The target was the UPF0102 protein GAU_1918 from Gemmatimonadota.

Target sequence: MTRARQELGLLGERIAARWLIREGWQLVAHRFRHGHRDIDLIMQREQEVAFVEVKARRGEAFGSPVEAVHARKRRELVRSAKVWVDRHGTEGLEYRFDVLGILIDGQNVRVRHIEGAFQLS

Starting minibinder, 81 residues: MERDDDDEEFVIPARVVIFFDEFADDEEQLDKAFDKLFEAARSVSLKKISRAFEKIARSEKGPEELIRKLIEALERLARRR

Modelled complex:
């Protein structure tokens, strides 16, 4: 019996979420949507809320760097995050944006976590 | 936030990830499988995990039985520390 293979993006997001949970984070939302934009993961640990962009790739290349989030994408993420904060935020929470790189090569899955890649304000 | 123990990369065996992704019955089983894999990968070497996978994968059992056996093996590996 075989389950259908997930597309790379969804698989990468699932790997990232489980990795972050093992690092003490709680999954608050997966693919939070506002309009045509979404945030891949929203994670919380105590008073910290991380809005996480997941970048998943397949490849044979060693150590492909996790690319920085382009300025346009950053503005989109901040806009969506502000909607979430308006709806669900409480005083005392601190917000940050993180990037999770997931590289799947022929032997390994590599997880790289760039904490606090940029700020909400 | 920065941590002194941030190994810049966390690494797990691709074959095991792909096997779970391909053959898990549903998302709940897949989540459990990944949880146990990540727990083991923090406790033991990738070589031990890969060896356990290879031993189990050589059996003539179907994928459902192999997944259960592999999850159990990962749990045992994590307990050994």
């Amino acid at each position: 019996m075989t389950r259908a293979r997930q597309e790379l993006g969804l698989l990468g997001e699932r790997i990232a979420a489980r990795w972050l949970i093992r690092e003490g984070w709680q999954l608050v939302a997966h693919r939070f949507r506002h309009g045509h934009r979404d945030i891949d993961l929203i994670m919380q640990r105590e008073q910290e809320v991380a809005f996480v962009e997941v970048k998943a790739r397949r490849g044979e290349a060693f150590g492909s760097p996790v690319e920085a989030v382009h300025a346009r994408k950053r503005r989109e993420l901040v806009r969506s995050a502000k909607v979430w904060v308006d709806r669900h935020g409480t005083e005392g929470l601190e917000y940050r944006f993180d990037v999770l790189g997931i590289l799947i090569d022929g032997q390994n899955v590599r997880v790289r976590h760039i904490e606090g890649a940029f700020q909400l304000s | 936030m920065e941590r002194d123990d941030d190994d810049e990369e966390f690494v797990i065996p691709a074959r095991v990830v792909i096997f779970f992704d391909e053959f898990a019955d549903d998302e709940e089983q897949l989540d459990k499988a990944f949880d146990k894999l990540f727990e083991a990968a923090r406790s033991v070497s990738l070589k031990k995990i890969s060896r356990a996978f290879e031993k189990i994968a050589r059996s003539e059992k179907g994928p459902e039985e192999l997944i259960r056996k592999l999850i159990e093996a990962l749990e045992r590996l994590a307990r050994r520390r």

All structures and outcomes described here came from prediction, not from measurement.

The first variant, D26N/R42I, came out far behind the starting design in the prediction. Binder loop residue D26 had made no lasting contact, whereas R42 in helix 2 had formed a salt bridge with target E23, despite lying near target R22. The variant could not be placed reliably, perhaps because isoleucine removed that bridge. The starting design remained the baseline, to be replaced only by a variant that came out ahead.

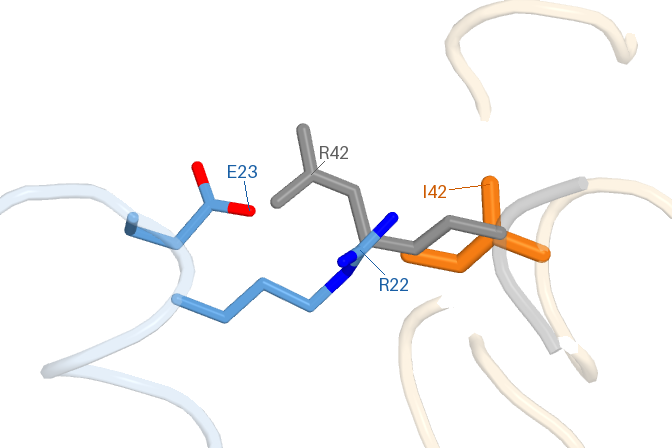
R42I beside target R22 and E23, with the old side chain gray, the new one orange and target residues blue. The close-ups each come from a single predicted structure, whose polar contacts are dashed; the text goes by what most predictions agree on, which may be fewer bonds.

D31Q/F38I left the modelled interaction about as strong as before. In binder helix 2, Q31 kept the contact with target R18, added a hydrogen bond to its backbone and reached target I21. The smaller I38 retained target W19 and R22 but lost I15 and R18. The binder also shifted, and gains and losses may have cancelled. Neither substitution was kept.

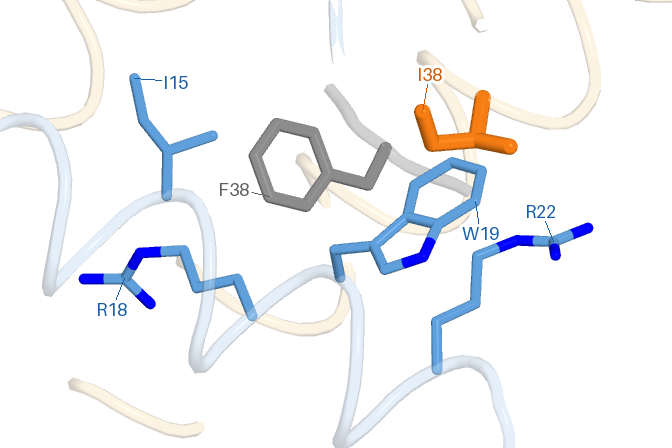
F38I with target I15, R18, W19 and R22.

With E27K/D31S, the modelled interaction became much weaker. In binder helix 2, E27 had formed a salt bridge with target R14, and D31 had rested against target R18. No dependable arrangement emerged, plausibly because two acids were removed and a positive charge added opposite these arginines.

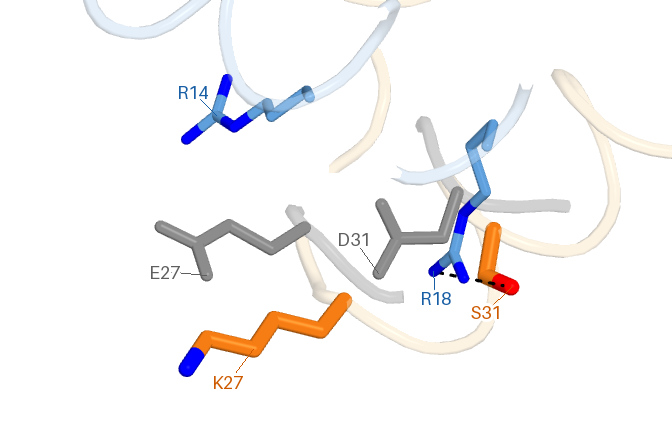
E27K/D31S with target R14 and R18.

L30D/F34R fell far behind in the prediction. Binder L30 had lain against target R14, and F34, a turn further along helix 2, against target L11, R14 and R18. The variant's placement was uncertain. Charged replacements probably suited neither the target leucine nor the hydrocarbon stems of the arginines.

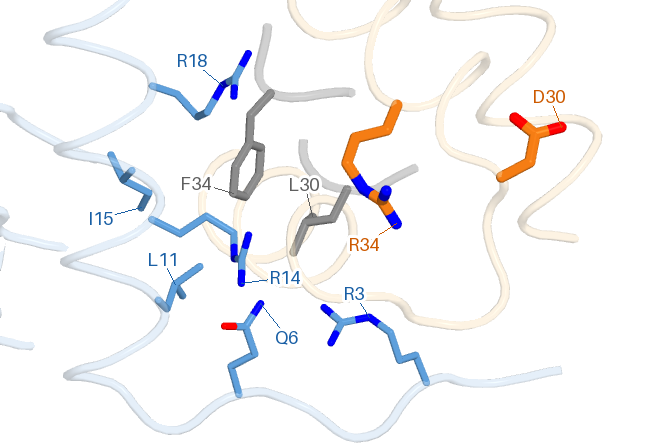
L30D/F34R overlaid on the baseline pose, near target L11, R14, I15 and R18.

I18N/F38W greatly weakened the modelled interaction. Binder I18 in helix 1 had no persistent target contact, while F38 had nestled among target I15, R18, W19 and R22. Tryptophan may have been too bulky, or asparagine may have unsettled helix 1, but there was no trustworthy complex to inspect.

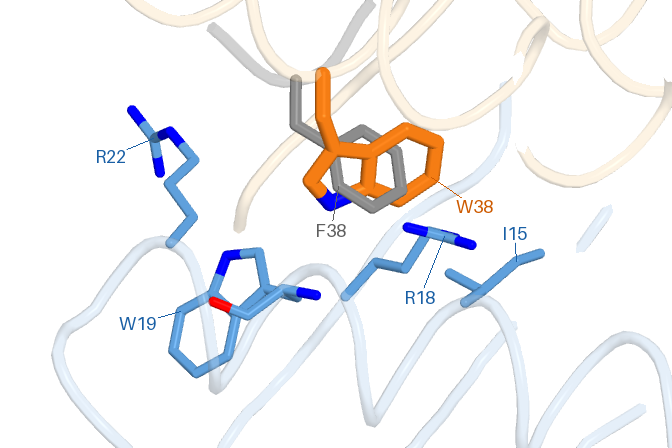
F38W among target I15, R18, W19 and R22.

The prediction put A14V/E64K far behind the baseline. Like alanine, V14 in binder helix 1 made a backbone hydrogen bond with target Q107 and touched Q107 and N108; it also reached target V109. Binder position 64, in helix 4, had no stable target contact in either form. These contacts did not explain the decline.

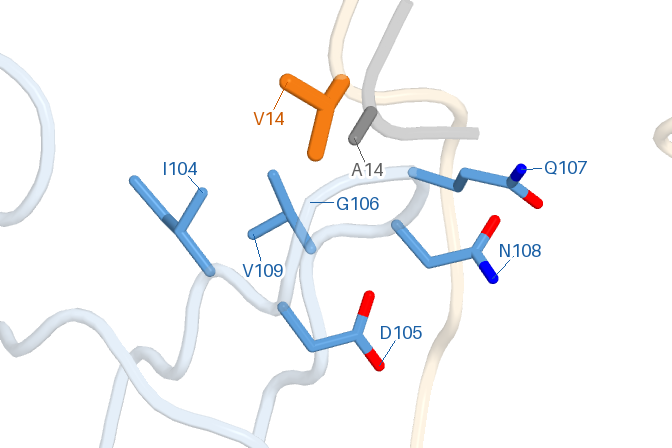
A14V beside the target segment from I104 to V109.

V11F/D26R made the modelled interaction much weaker. On the binder's strand, V11 had sat against target N108 and R110, while loop residue D26 had no regular partner. The variant found no convincing position. An oversized ring or added positive charge near an arginine-rich target could have been responsible.

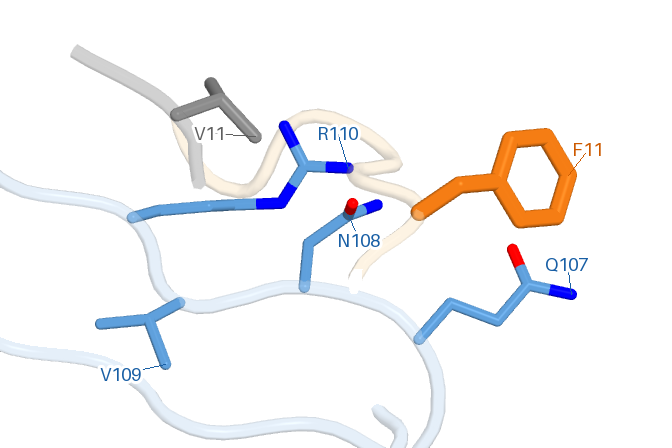
V11F overlaid on the baseline pose, with target Q107, N108, V109 and R110.

I12F/P63R came out behind in the prediction. Binder strand residue 12 kept its backbone hydrogen bond and packing with target V109, and its new ring reached target V111. However, binder F10 lost contact with V111, and binder F34 with target R14, so the ring may have displaced existing packing. Position 63 in binder helix 4 stayed out of the interface.

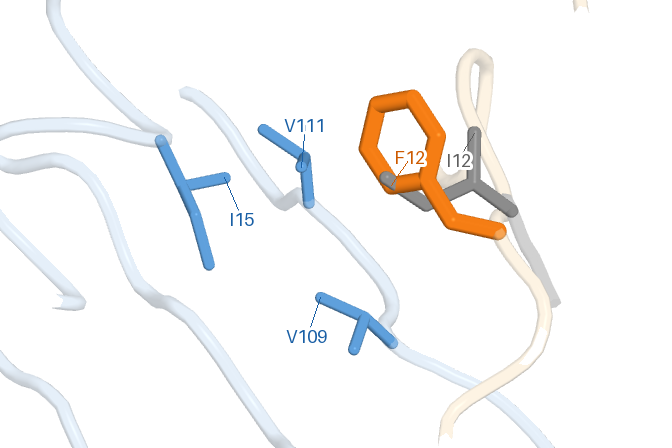
I12F with target I15, V109 and V111.

A14L/D21F came out ahead in the prediction. In binder helix 1, L14 preserved alanine's contacts and added target I104 and V109. Binder D21 had touched only target L11, but F21 spread across L11, R14, I15 and R18. Elsewhere, binder E27 switched its salt bridge from target R14 to R18, and binder F10 and V17 lost some packing. Broader nonpolar coverage probably helped, although neither substitution was tested alone. This variant became the baseline.

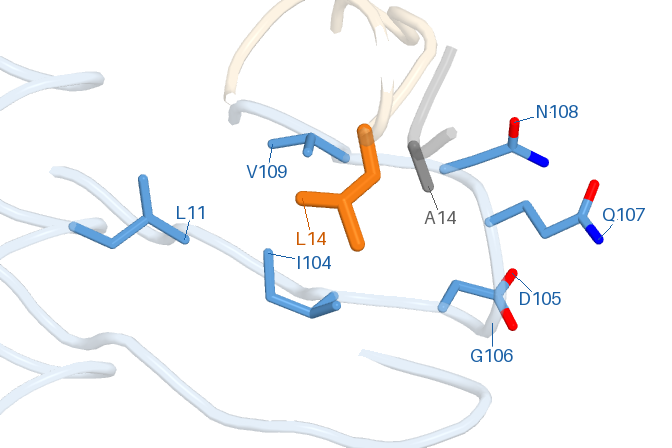
A14L with target L11 and the segment from I104 to V109.

Against this baseline, E9Q/F38I gave a much weaker modelled interaction. Binder strand residue E9 had formed salt bridges with target R110 and R112 and touched F62, whereas neutral Q9 only grazed R110 and V111. Binder positions 38 and 21 both lost target R18. Because F38I had been tolerated earlier, the missing charge was a reasonable suspect, though the background differed.

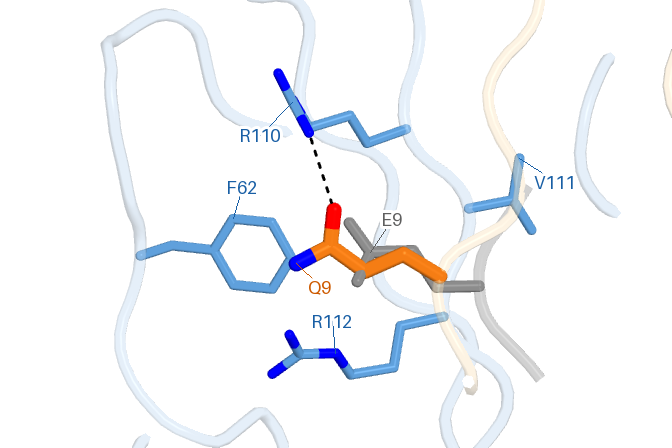
E9Q with target F62, R110, V111 and R112.

D6N/F38L finished far behind in the prediction. Binder loop residue 6 lost only glancing contacts with target H113 and E115. Binder L38 still met target W19 and R22 but no longer R18, suggesting that the ring's reach mattered here, although the lost negative charge may also have contributed.

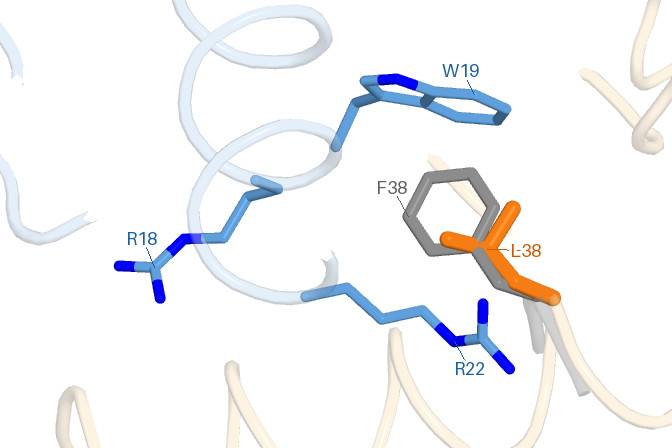
F38L with target R18, W19 and R22.

After F21R/D31Y, the modelled interaction was far weaker. Binder F21 had covered target L11, R14, I15 and R18, and binder D31 had formed a salt bridge with R18. No reliable complex was predicted, consistent with putting a cation beside target arginines while removing an acid that paired with one.

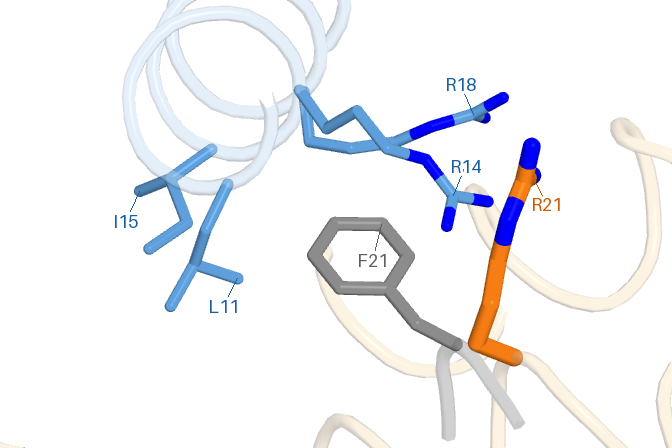
F21R overlaid on the baseline pose, with target L11, R14, I15 and R18.

V11I/F21Y landed far behind in the prediction. Binder I11 touched target N108 and R110 just as valine had. Binder Y21 gained a hydrogen bond to the backbone of target R14 but lost target I15 and R18. Accommodating the hydroxyl may have drawn the ring from a better position, though the bulkier isoleucine could not be excluded as a cause.

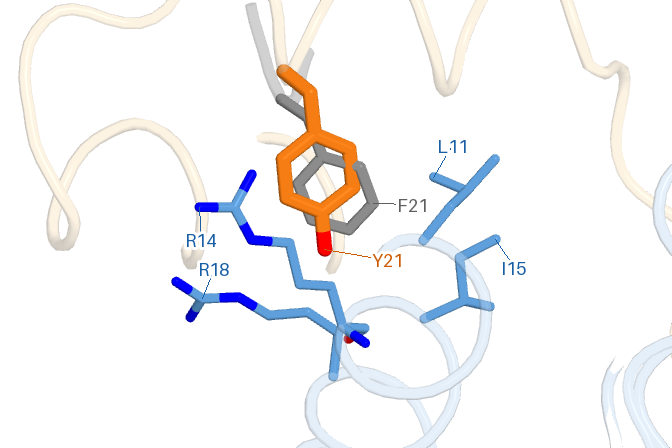
F21Y with target L11, R14, I15 and R18.

I12T/R15Q weakened the modelled interaction. Binder T12 held the backbone hydrogen bond with target V109 but lost isoleucine's packing against it, while position 15 in binder helix 1 merely brushed target Q107 before and after. Strand pairing therefore seemed to benefit from a nonpolar side chain at position 12.

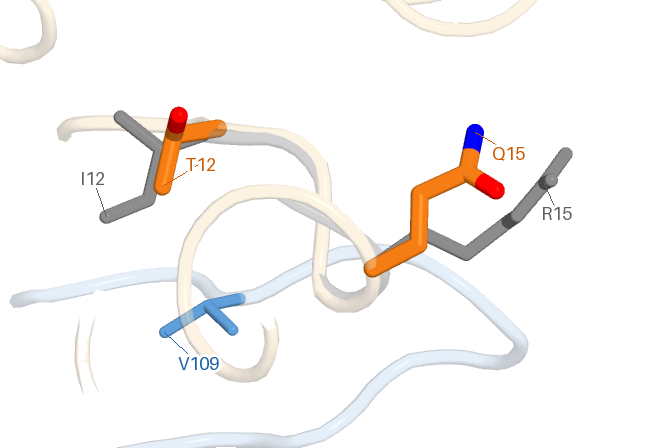
I12T/R15Q with target V109.

The prediction placed D5N/D31W far behind. Binder loop residue D5 had no consistent partner, but D31 had paired with target R18. The variant's position was unresolved; exchanging that salt bridge for a large neutral ring was the likelier cause.

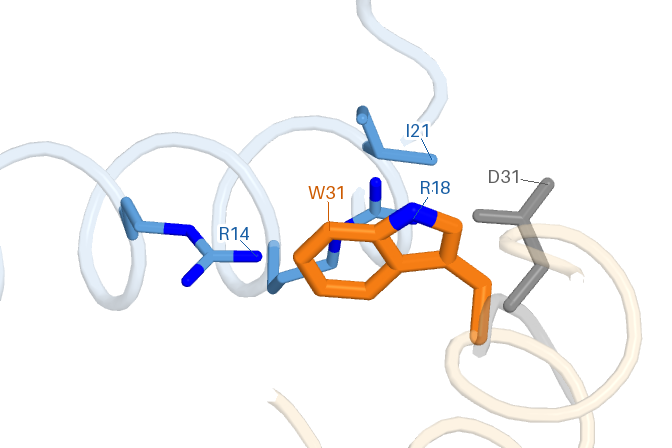
D31W overlaid on the baseline pose, with target R14, R18 and I21.

E8D/I18L strengthened the modelled interaction. Binder loop residue 8 remained peripheral, still skimming target V111 and R112 but no longer W19 or H113. In binder helix 1, L18 met target L11, where isoleucine had made no sustained contact. Leucine's different branching may have extended the nonpolar patch, but its effect was not isolated. Both substitutions entered the baseline.

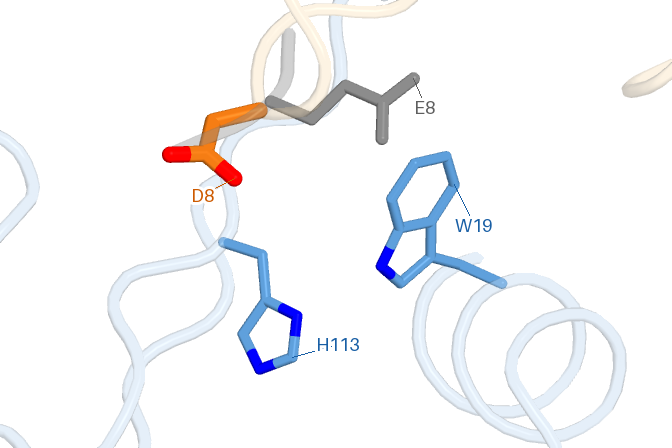
E8D with target W19 and H113.

With E27W/L30D, the design dropped far behind in the prediction. Binder E27 and L30 had both engaged target R18, through a salt bridge and packing respectively. W27 instead lay against target R14, A17, L27 and H30, and D30 had no lasting partner. Binder D35 also lost its bridge to target R22. The new packing apparently could not repay these losses.

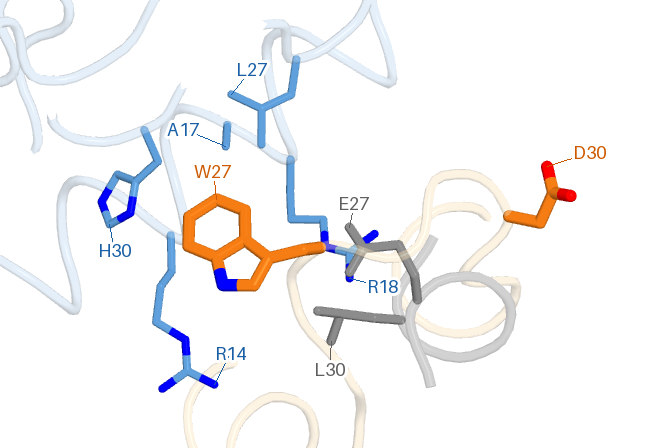
E27W/L30D with target R14, A17, R18, L27 and H30, the baseline binder overlaid on the variant's pose.

F10L/V11T moved ahead in the prediction. On the binder's strand, L10 retained the contact with target W19 and the backbone hydrogen bond with V111, and T11 still touched target N108 and R110. Binder D8 now settled against target W19, though near the like charge of E23. Threonine may have suited its polar neighbours, but the largely unchanged contacts offered no clear explanation. Both substitutions were kept.

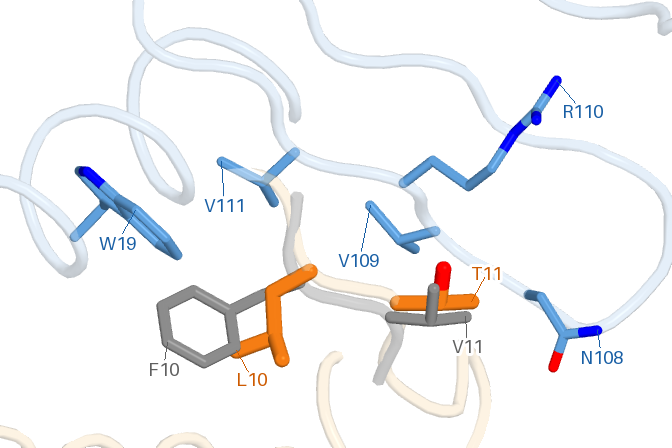
F10L/V11T with target W19, N108, V109, R110 and V111.

The best design overall carried E8D/F10L/V11T/A14L/I18L/D21F and came out far ahead of the start in the prediction, with a confidently modelled interface.

Final sequence: MERDDDDDELTIPLRVVLFFFEFADDEEQLDKAFDKLFEAARSVSLKKISRAFEKIARSEKGPEELIRKLIEALERLARRR

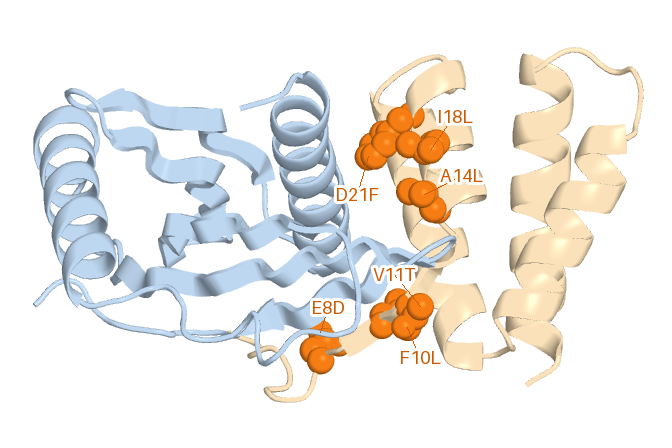
The final complex, with the target pale blue, the binder pale orange and side chains that differ from the start as orange spheres.

The predictions favored a binder that paired with the target's strand and covered the adjoining helix. Binder positions 8, 10, 12 and 14 made backbone hydrogen bonds with target H113, V111, V109 and Q107, respectively. Preferred side chains along this stretch were leucine at 10 and 14, compact threonine at 11 and isoleucine at 12. Against the target helix, binder L18, F21, L30, F34 and F38 supplied nonpolar packing, while binder E27 and D31 paired with target R18, and binder D35 with target R22.

Since every variant carried two substitutions, individual preferences remained inferences. Within that limit, the predictions favored keeping the acids that faced target arginines, possibly including binder E9, although glutamine at 31 was tolerated once. They argued against charge at binder positions 21, 30 and 34, bulky rings at 27 and 31, and larger side chains at 11 and 12. Even close relatives fared poorly in the pairs tried, so phenylalanine remained the favored choice at both 21 and 38.